The target is a bacterial antidote protein of the HigA family, the antitoxin of a toxin-antitoxin addiction module. Its binding site is formed by helices and adjoining loops, where hydrophobic side chains lie among charged, mostly acidic ones.

Target sequence: MSKLPNIHPGEILLEEFLKPMEISAYRLSKDIGIPQTRTSEILKYNRRITADTALRLSKYFGTTAKFWLGLQDDYDRGEDLVA

Starting design, a 63-residue helical minibinder: SERARERARKEAVLRHILRDLEDVLREALREHGGDEEAAERLVREKSPIPGALIKRLRAALAQ

A model of the two together, with the target as the first chain:
């Protein structure tokens, strides 16, 4: 049976937003006001997107915060199925 | 596979974007008594997501 890949929201941020828009991780961090290390960890799939970060991303990209939190929730649910 | 992963990413984005747009449209229709032209104008003004992103995702998923 095929198994759906579990996609971290950092992968979505990197591949579907930053890369097509040619925005660096540094520029993102500066523009939304979070530490560069936090951005790097999210983009390496090592950190959750919290409500604060989701709000900042939503204002920057013109989405809702619910968009980013929904992606995080999808990922968390998928991680529960892997164990 | 890489192709399955790419497709899963784009589908997840579209799912959440479409949910958000549906919510905005529902609100607009309630505020304008079902007047579709006024609701569409409101969605265009309030839509947070660029049409270019939606077009790119739909094209990629149609392959």
């Amino acid at each position: 049976m095929s198994k759906l890949p579990n996609i971290h929201p950092g992968e979505i941020l990197l591949e579907e937003f930053l890369k097509p828009m040619e925005i660096s991780a540094y520029r993102l961090s500066k523009d939304i006001g979070i530490p560069q290390t936090r951005t790097s960890e999210i983009l390496k799939y090592n950190r959750r997107i919290t409500a604060d970060t989701a709000l900042r991303l939503s204002k920057y990209f013109g989405t809702t915060a619910k968009f980013w939190l929904g992606l995080q929730d999808d990922y968390d649910r998928g991680e529960d199925l892997v164990a | 596979s890489e192709r399955a992963r790419e497709r899963a990413r784009k589908e997840a984005v579209l799912r959440h974007i479409l949910r958000d747009l549906e919510d905005v449209l529902r609100e607009a229709l309630r505020e304008h008594g079902g007047d579709e032209e006024a609701a569409e104008r409101l969605v265009r003004e309030k839509s947070p997501i660029p049409g270019a992103l939606i077009k790119r995702l739909r094209a990629a998923l149609a392959q």

All structures and outcomes described here are computed predictions, not laboratory measurements.

At the start, the binder works mainly through helix 1. Its R5, R9 and K10 form salt bridges with target E11 or E16, its V13, H16 and I17 gather around target F67, and its D20 hydrogen-bonds to target T64. From helix 3, binder L53 rests against target F17, and R56 pairs with target E16. Each round makes replacements in the working design, the best found so far, and is judged against it.

## Round 1: R5D + V13L

Carrying R5D + V13L, the binder is predicted to be far weaker than the working design, and the pair is discarded. In helix 1, R5 forms a salt bridge with target E11, while V13 fits against target I12, E16 and F67. The variant cannot be placed reliably on the target. Aspartate may repel the glutamate, and the larger leucine may crowd its neighbours, but their effects cannot be separated.

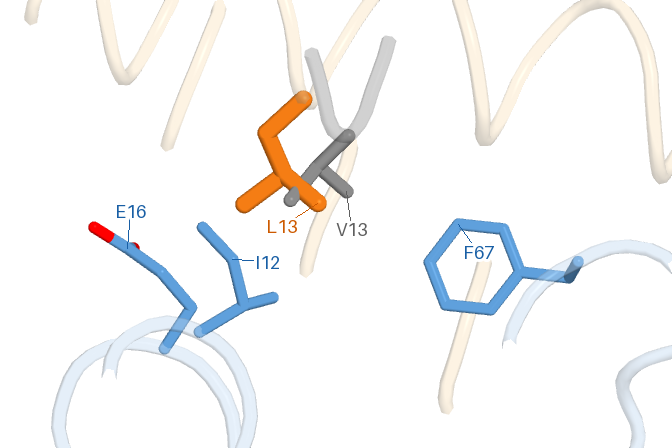
V13L with target I12, E16 and F67, showing the old side chain in gray, the new one in orange and target residues in blue. Only one of the repeated predictions is pictured each time, with dashes for its possible hydrogen bonds; the description keeps to bonds found in a majority of the models.

## Round 2: R19Q

Introducing R19Q is expected to leave binding essentially intact. R19, in helix 1, lies near the similarly positive target K66, whereas the neutral glutamine makes no lasting contact. Removing the like charge brings no evident gain, which suggests that it costs little. The working design keeps R19.

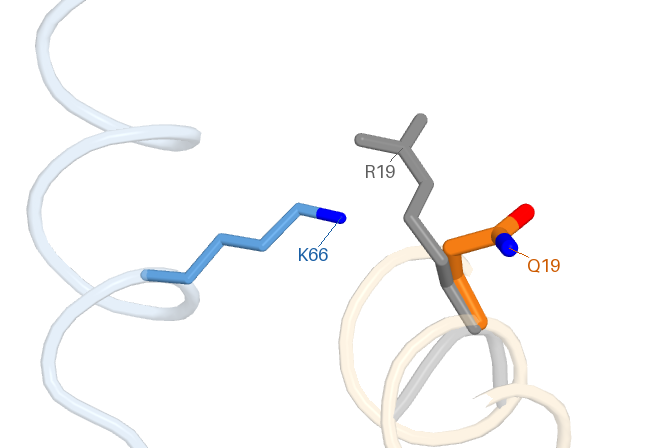
R19Q with target K66.

## Round 3: K10Y + V43A

As a result of K10Y + V43A, predicted affinity decreases, and neither replacement is kept. Tyrosine cannot reproduce the salt bridge between K10, in helix 1, and target E16. V43, in helix 2, has no persistent target contact, although shrinking it could disturb the binder's own packing. With no dependable model of the new complex, either explanation remains possible.

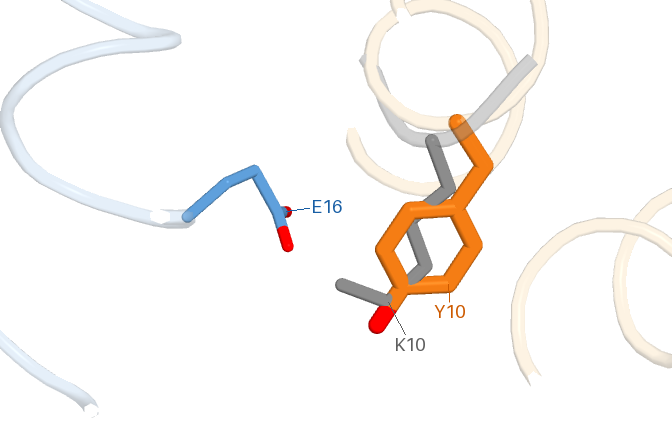
K10Y with target E16.

## Round 4: P50F

For the P50F variant, computed affinity stays about level with that of the working design. P50, in helix 3, only grazes target F61, while phenylalanine lies against target loop residues G62 and T63. These offer an aromatic ring little hydrophobic surface, perhaps explaining why the added contact brings no benefit. P50 stays.

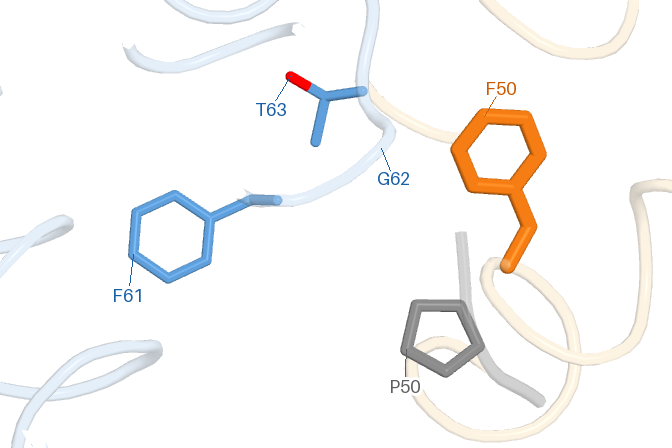
P50F with target F61, G62 and T63.

## Round 5: D20F + L57K

Grafting D20F + L57K onto the working design loosens its predicted grip, so both are dropped. D20, in helix 1, hydrogen-bonds to target T64, which a phenylalanine side chain cannot do. L57, in helix 3, merely brushes target E16. The missing hydrogen bond is a plausible cause, but the variant's position is uncertain, and the lysine may also contribute.

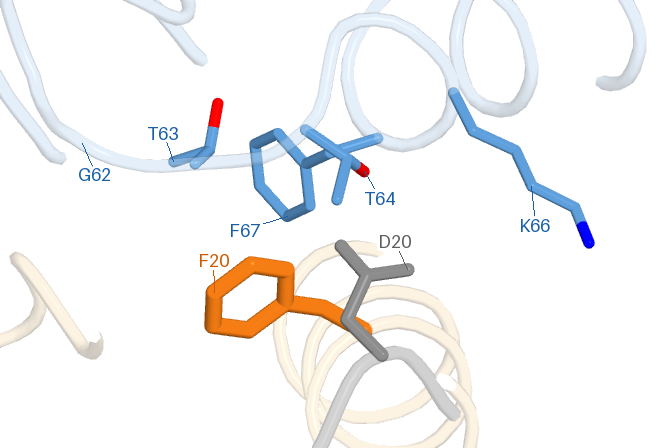
D20F with target T64, K66, F67 and neighbouring loop residues.

## Round 6: R5K + K10Q

Carrying R5K + K10Q, the binder is modelled as weaker than the working design, which remains unchanged. R5 lies along target P5, I7 and E11, hydrogen-bonds to the N6 backbone and forms a salt bridge with E11. Lysine retains the charge but holds none of these contacts. Meanwhile, glutamine at binder position 10 reduces the salt bridge with target E16 to a glancing touch. Either loss could account for the result.

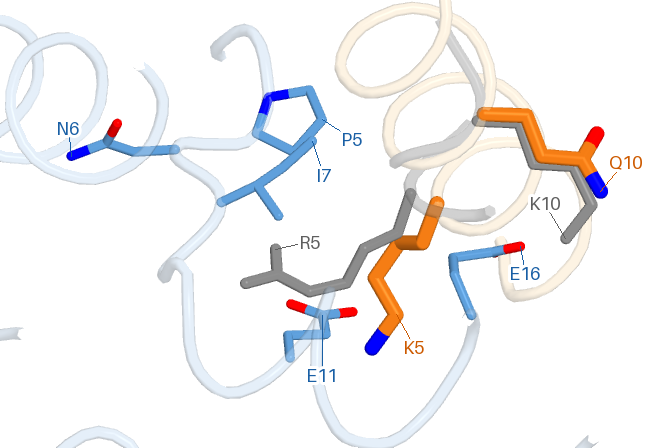
R5K + K10Q with target P5, N6, I7, E11 and E16.

## Round 7: H16F + R56P

Introducing H16F + R56P is predicted to lower binding, and the pair is set aside. Binder H16 sits against target F67, G70 and L71 and hydrogen-bonds to D74, while R56 engages both the side chain and backbone of target E16. No reliable arrangement emerges for the variant. Neither new side chain can supply those polar interactions, and proline may also distort helix 3.

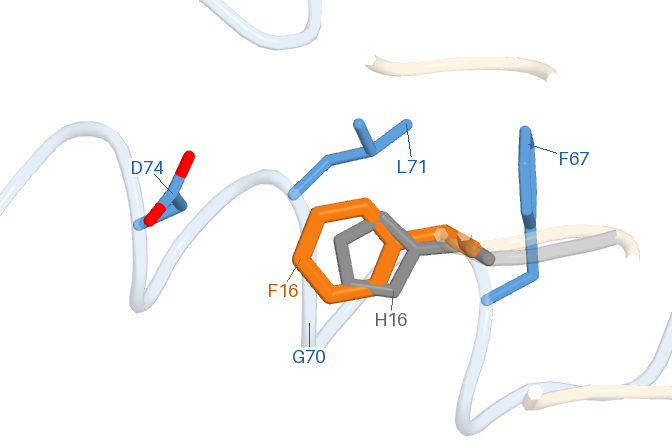
H16F with target F67, G70, L71 and D74.

## Round 8: V13A + H16K

As a result of V13A + H16K, computed affinity decreases sharply, and the variant is discarded. Binder V13 and H16 lie about one helical turn apart, and both touch target F67. Alanine could leave a gap beside target I12, while lysine substitutes a flexible, charged chain for the ring beside target D74. The new complex is too uncertain to show which matters.

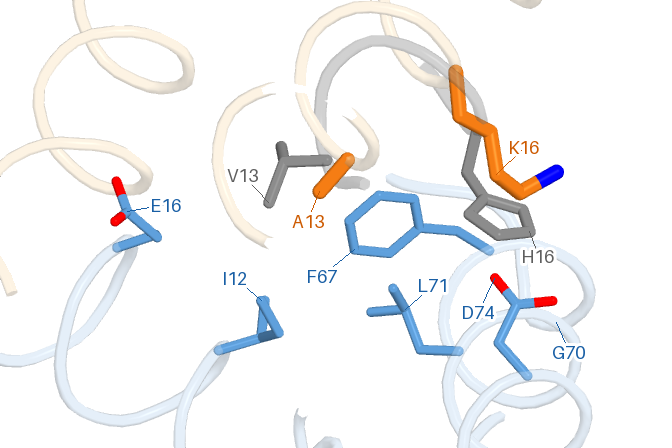
V13A + H16K laid onto the earlier design's pose, with target I12, E16, F67, G70, L71 and D74.

## Round 9: H16K

For the H16K variant, predicted affinity rises, and it becomes the working design. Lysine maintains contact with target F67 and L71 and turns the hydrogen bond with D74 into a salt bridge. Its hydrocarbon stem and charged tip appear well suited to a hydrophobic patch with an acidic edge.

Elsewhere, binder D20 gains a hydrogen bond to the target T64 backbone, while R5 loses target I7 and V13 loses target E16 and F67. Comparison with round 8 now implicates V13A in that decline, at least alongside K16.

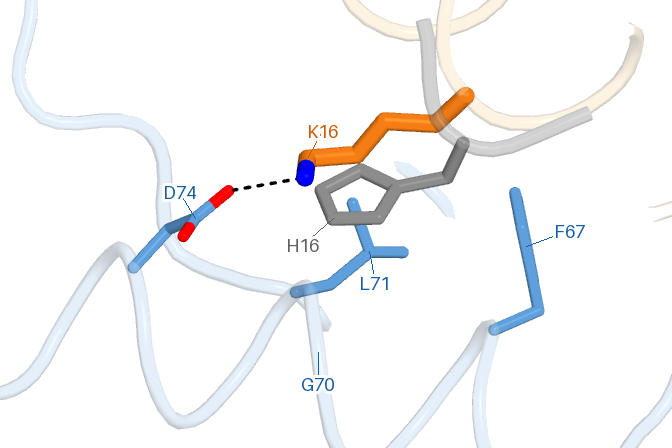
H16K with target F67, G70, L71 and D74.

## Round 10: R5H

Grafting R5H onto the working design greatly loosens its modelled grip, so R5 stays. Here the arginine touches target P5 and forms a salt bridge with target E11. Histidine is shorter and usually neutral, and may be unable to make up for that bridge in this sequence. The variant has no trustworthy placement against which to check the idea.

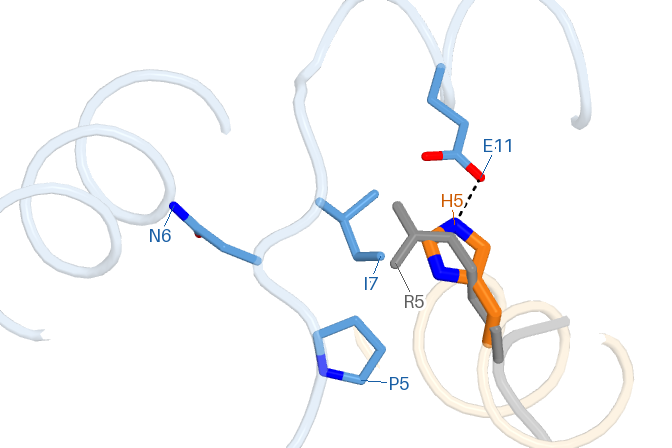
R5H with target P5, N6, I7 and E11.

## Round 11: A12Y + L53I

Carrying A12Y + L53I, the binder is predicted to be stronger, and both replacements enter the working design. A12, in helix 1, makes no lasting contact, but tyrosine reaches target I12 and L71 and hydrogen-bonds to D74. In helix 3, isoleucine keeps the leucine's contact with target F17 and gives up that with E16. Binder A8 and R9 also lose touch with target P5 and I12, respectively.

A ring on hydrophobic surface, with a hydroxyl available to an aspartate, is an attractive explanation, although neither replacement is tested alone.

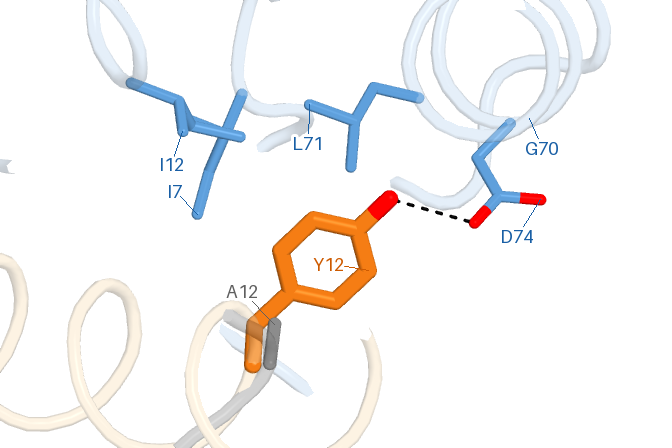
A12Y with target I7, I12, G70, L71 and D74.

## Round 12: R5H + E11A

Introducing R5H + E11A is expected to raise binding, and the pair is carried forward. Binder R5 hydrogen-bonds to the target P5 backbone and forms a salt bridge with target E11. Histidine instead nestles against target I7 and E11, hydrogen-bonding to the latter. The binder's own position 11, in helix 1, has no stable target contact before or after.

The contrast with round 10 suggests that histidine's effect depends on its surroundings. Removing a negative charge near an acidic site might help, as might the replacements from round 11, but the contacts do not settle this.

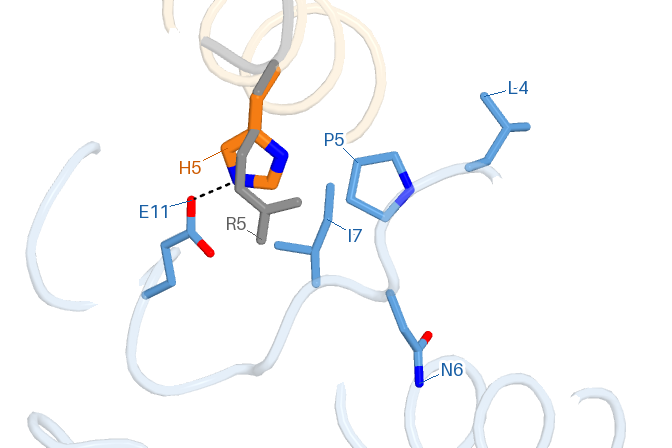
R5H with target L4, P5, N6, I7 and E11.

## Round 13: L57D + Q63E

As a result of L57D + Q63E, modelled affinity decreases, and neither is retained. Where L57 only skims target E16, aspartate brings one negative charge close to another. Position 63, at the binder's end, stays clear of the target in both forms. Binder R9 and V13 recover some packing, while P50 loses target G62. Repulsion is a likely cause, though L57D is not isolated.

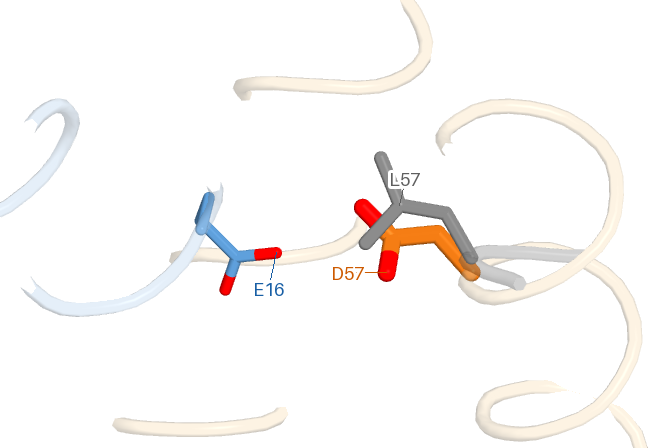
L57D with target E16.

## Round 14: D20H

For the D20H variant, predicted affinity falls, so the working design keeps D20. Aspartate hydrogen-bonds to both the side chain and backbone of target T64. Histidine preserves the first bond, exchanges the second for one to the target F67 backbone, and also touches K66. A compact, negative group may fit better beside T64 and the positive K66, even though histidine reaches further.

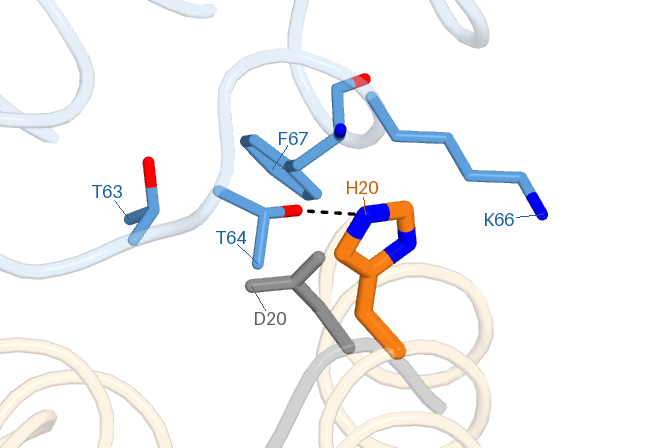
D20H with target T63, T64, K66 and F67.

## Round 15: G51F

Grafting G51F onto the working design improves its computed grip, and the replacement is kept. Neither residue at this helix 3 position holds a contact with the target, so direct packing does not explain the gain. Elsewhere, binder Y12 now meets target L4, and S47, in a binder loop, meets target G62. Replacing a flexible glycine may steady the helix or adjust how the binder sits.

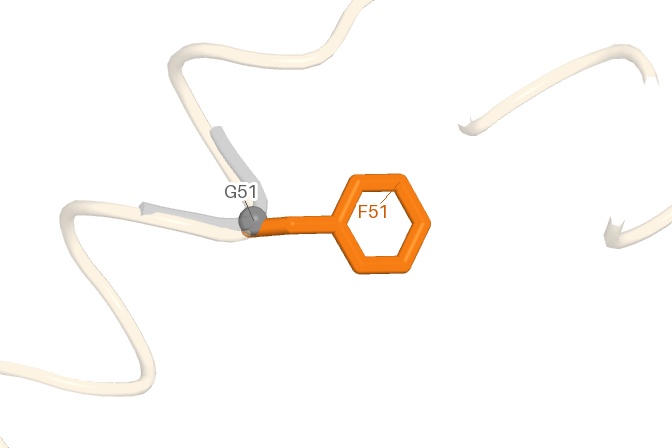
G51F, with no target residue close enough to be drawn.

## Round 16: K46R

Carrying K46R, the binder is predicted to bind about as well as the working design, which retains K46. This helix 2 position keeps its positive charge and has no persistent target contact with either side chain. Binder Y12 loses its contact with target L4, apparently at little cost.

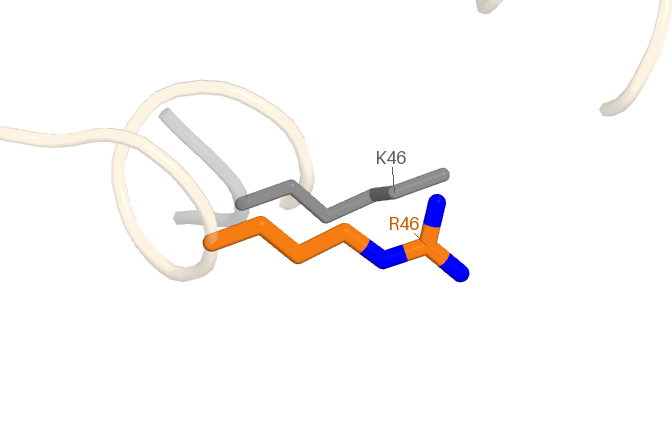
K46R, with no target residue near enough to be shown.

## The final design

The best design comes from round 15 and carries R5H + E11A + Y12 in place of alanine, together with H16K + G51F + L53I. It is predicted to bind far better than the start, with a confidently modelled interface.

Final sequence: SERAHERARKAYVLRKILRDLEDVLREALREHGGDEEAAERLVREKSPIPFAIIKRLRAALAQ

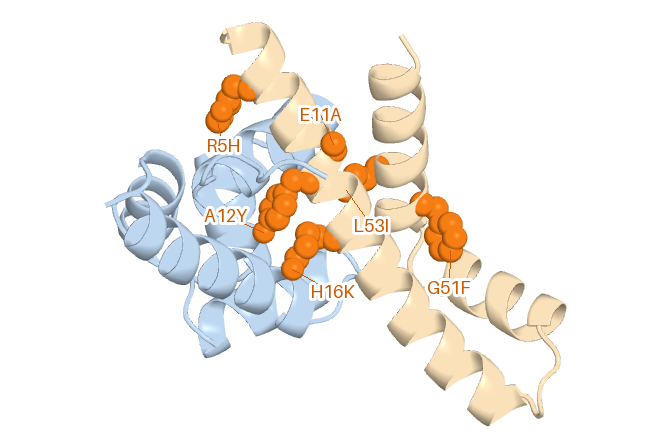
The final complex, with the target in pale blue, the binder in pale orange and side chains that differ from the start as orange spheres.

The predictions favor a binder whose first helix covers the hydrophobic patch of target I12, F67 and L71 while pairing with the surrounding acids. Binder Y12 and K16 do both, each combining nonpolar packing with a polar link to target D74. Aliphatic V13 and I17 cover target I12 and F67, positive R9 and K10 meet the target glutamates, and the small, acidic D20 holds target T64. Binder position 5 appears to need a polar side chain that engages target E11: arginine, or histidine in a suitable background.

In helix 3, the favored arrangement puts hydrophobic I49 against target M21 and F61, I53 against target F17, and positive R56 against target E16. Phenylalanine is preferred to glycine at binder position 51, apparently for indirect reasons.

The predictions argue against shrinking binder V13 to alanine or replacing D20 with a bulky ring. Less certainly, because the evidence comes from paired replacements, they also disfavor removing the salt bridges to target E16 and placing acidic side chains beside target E11 or E16.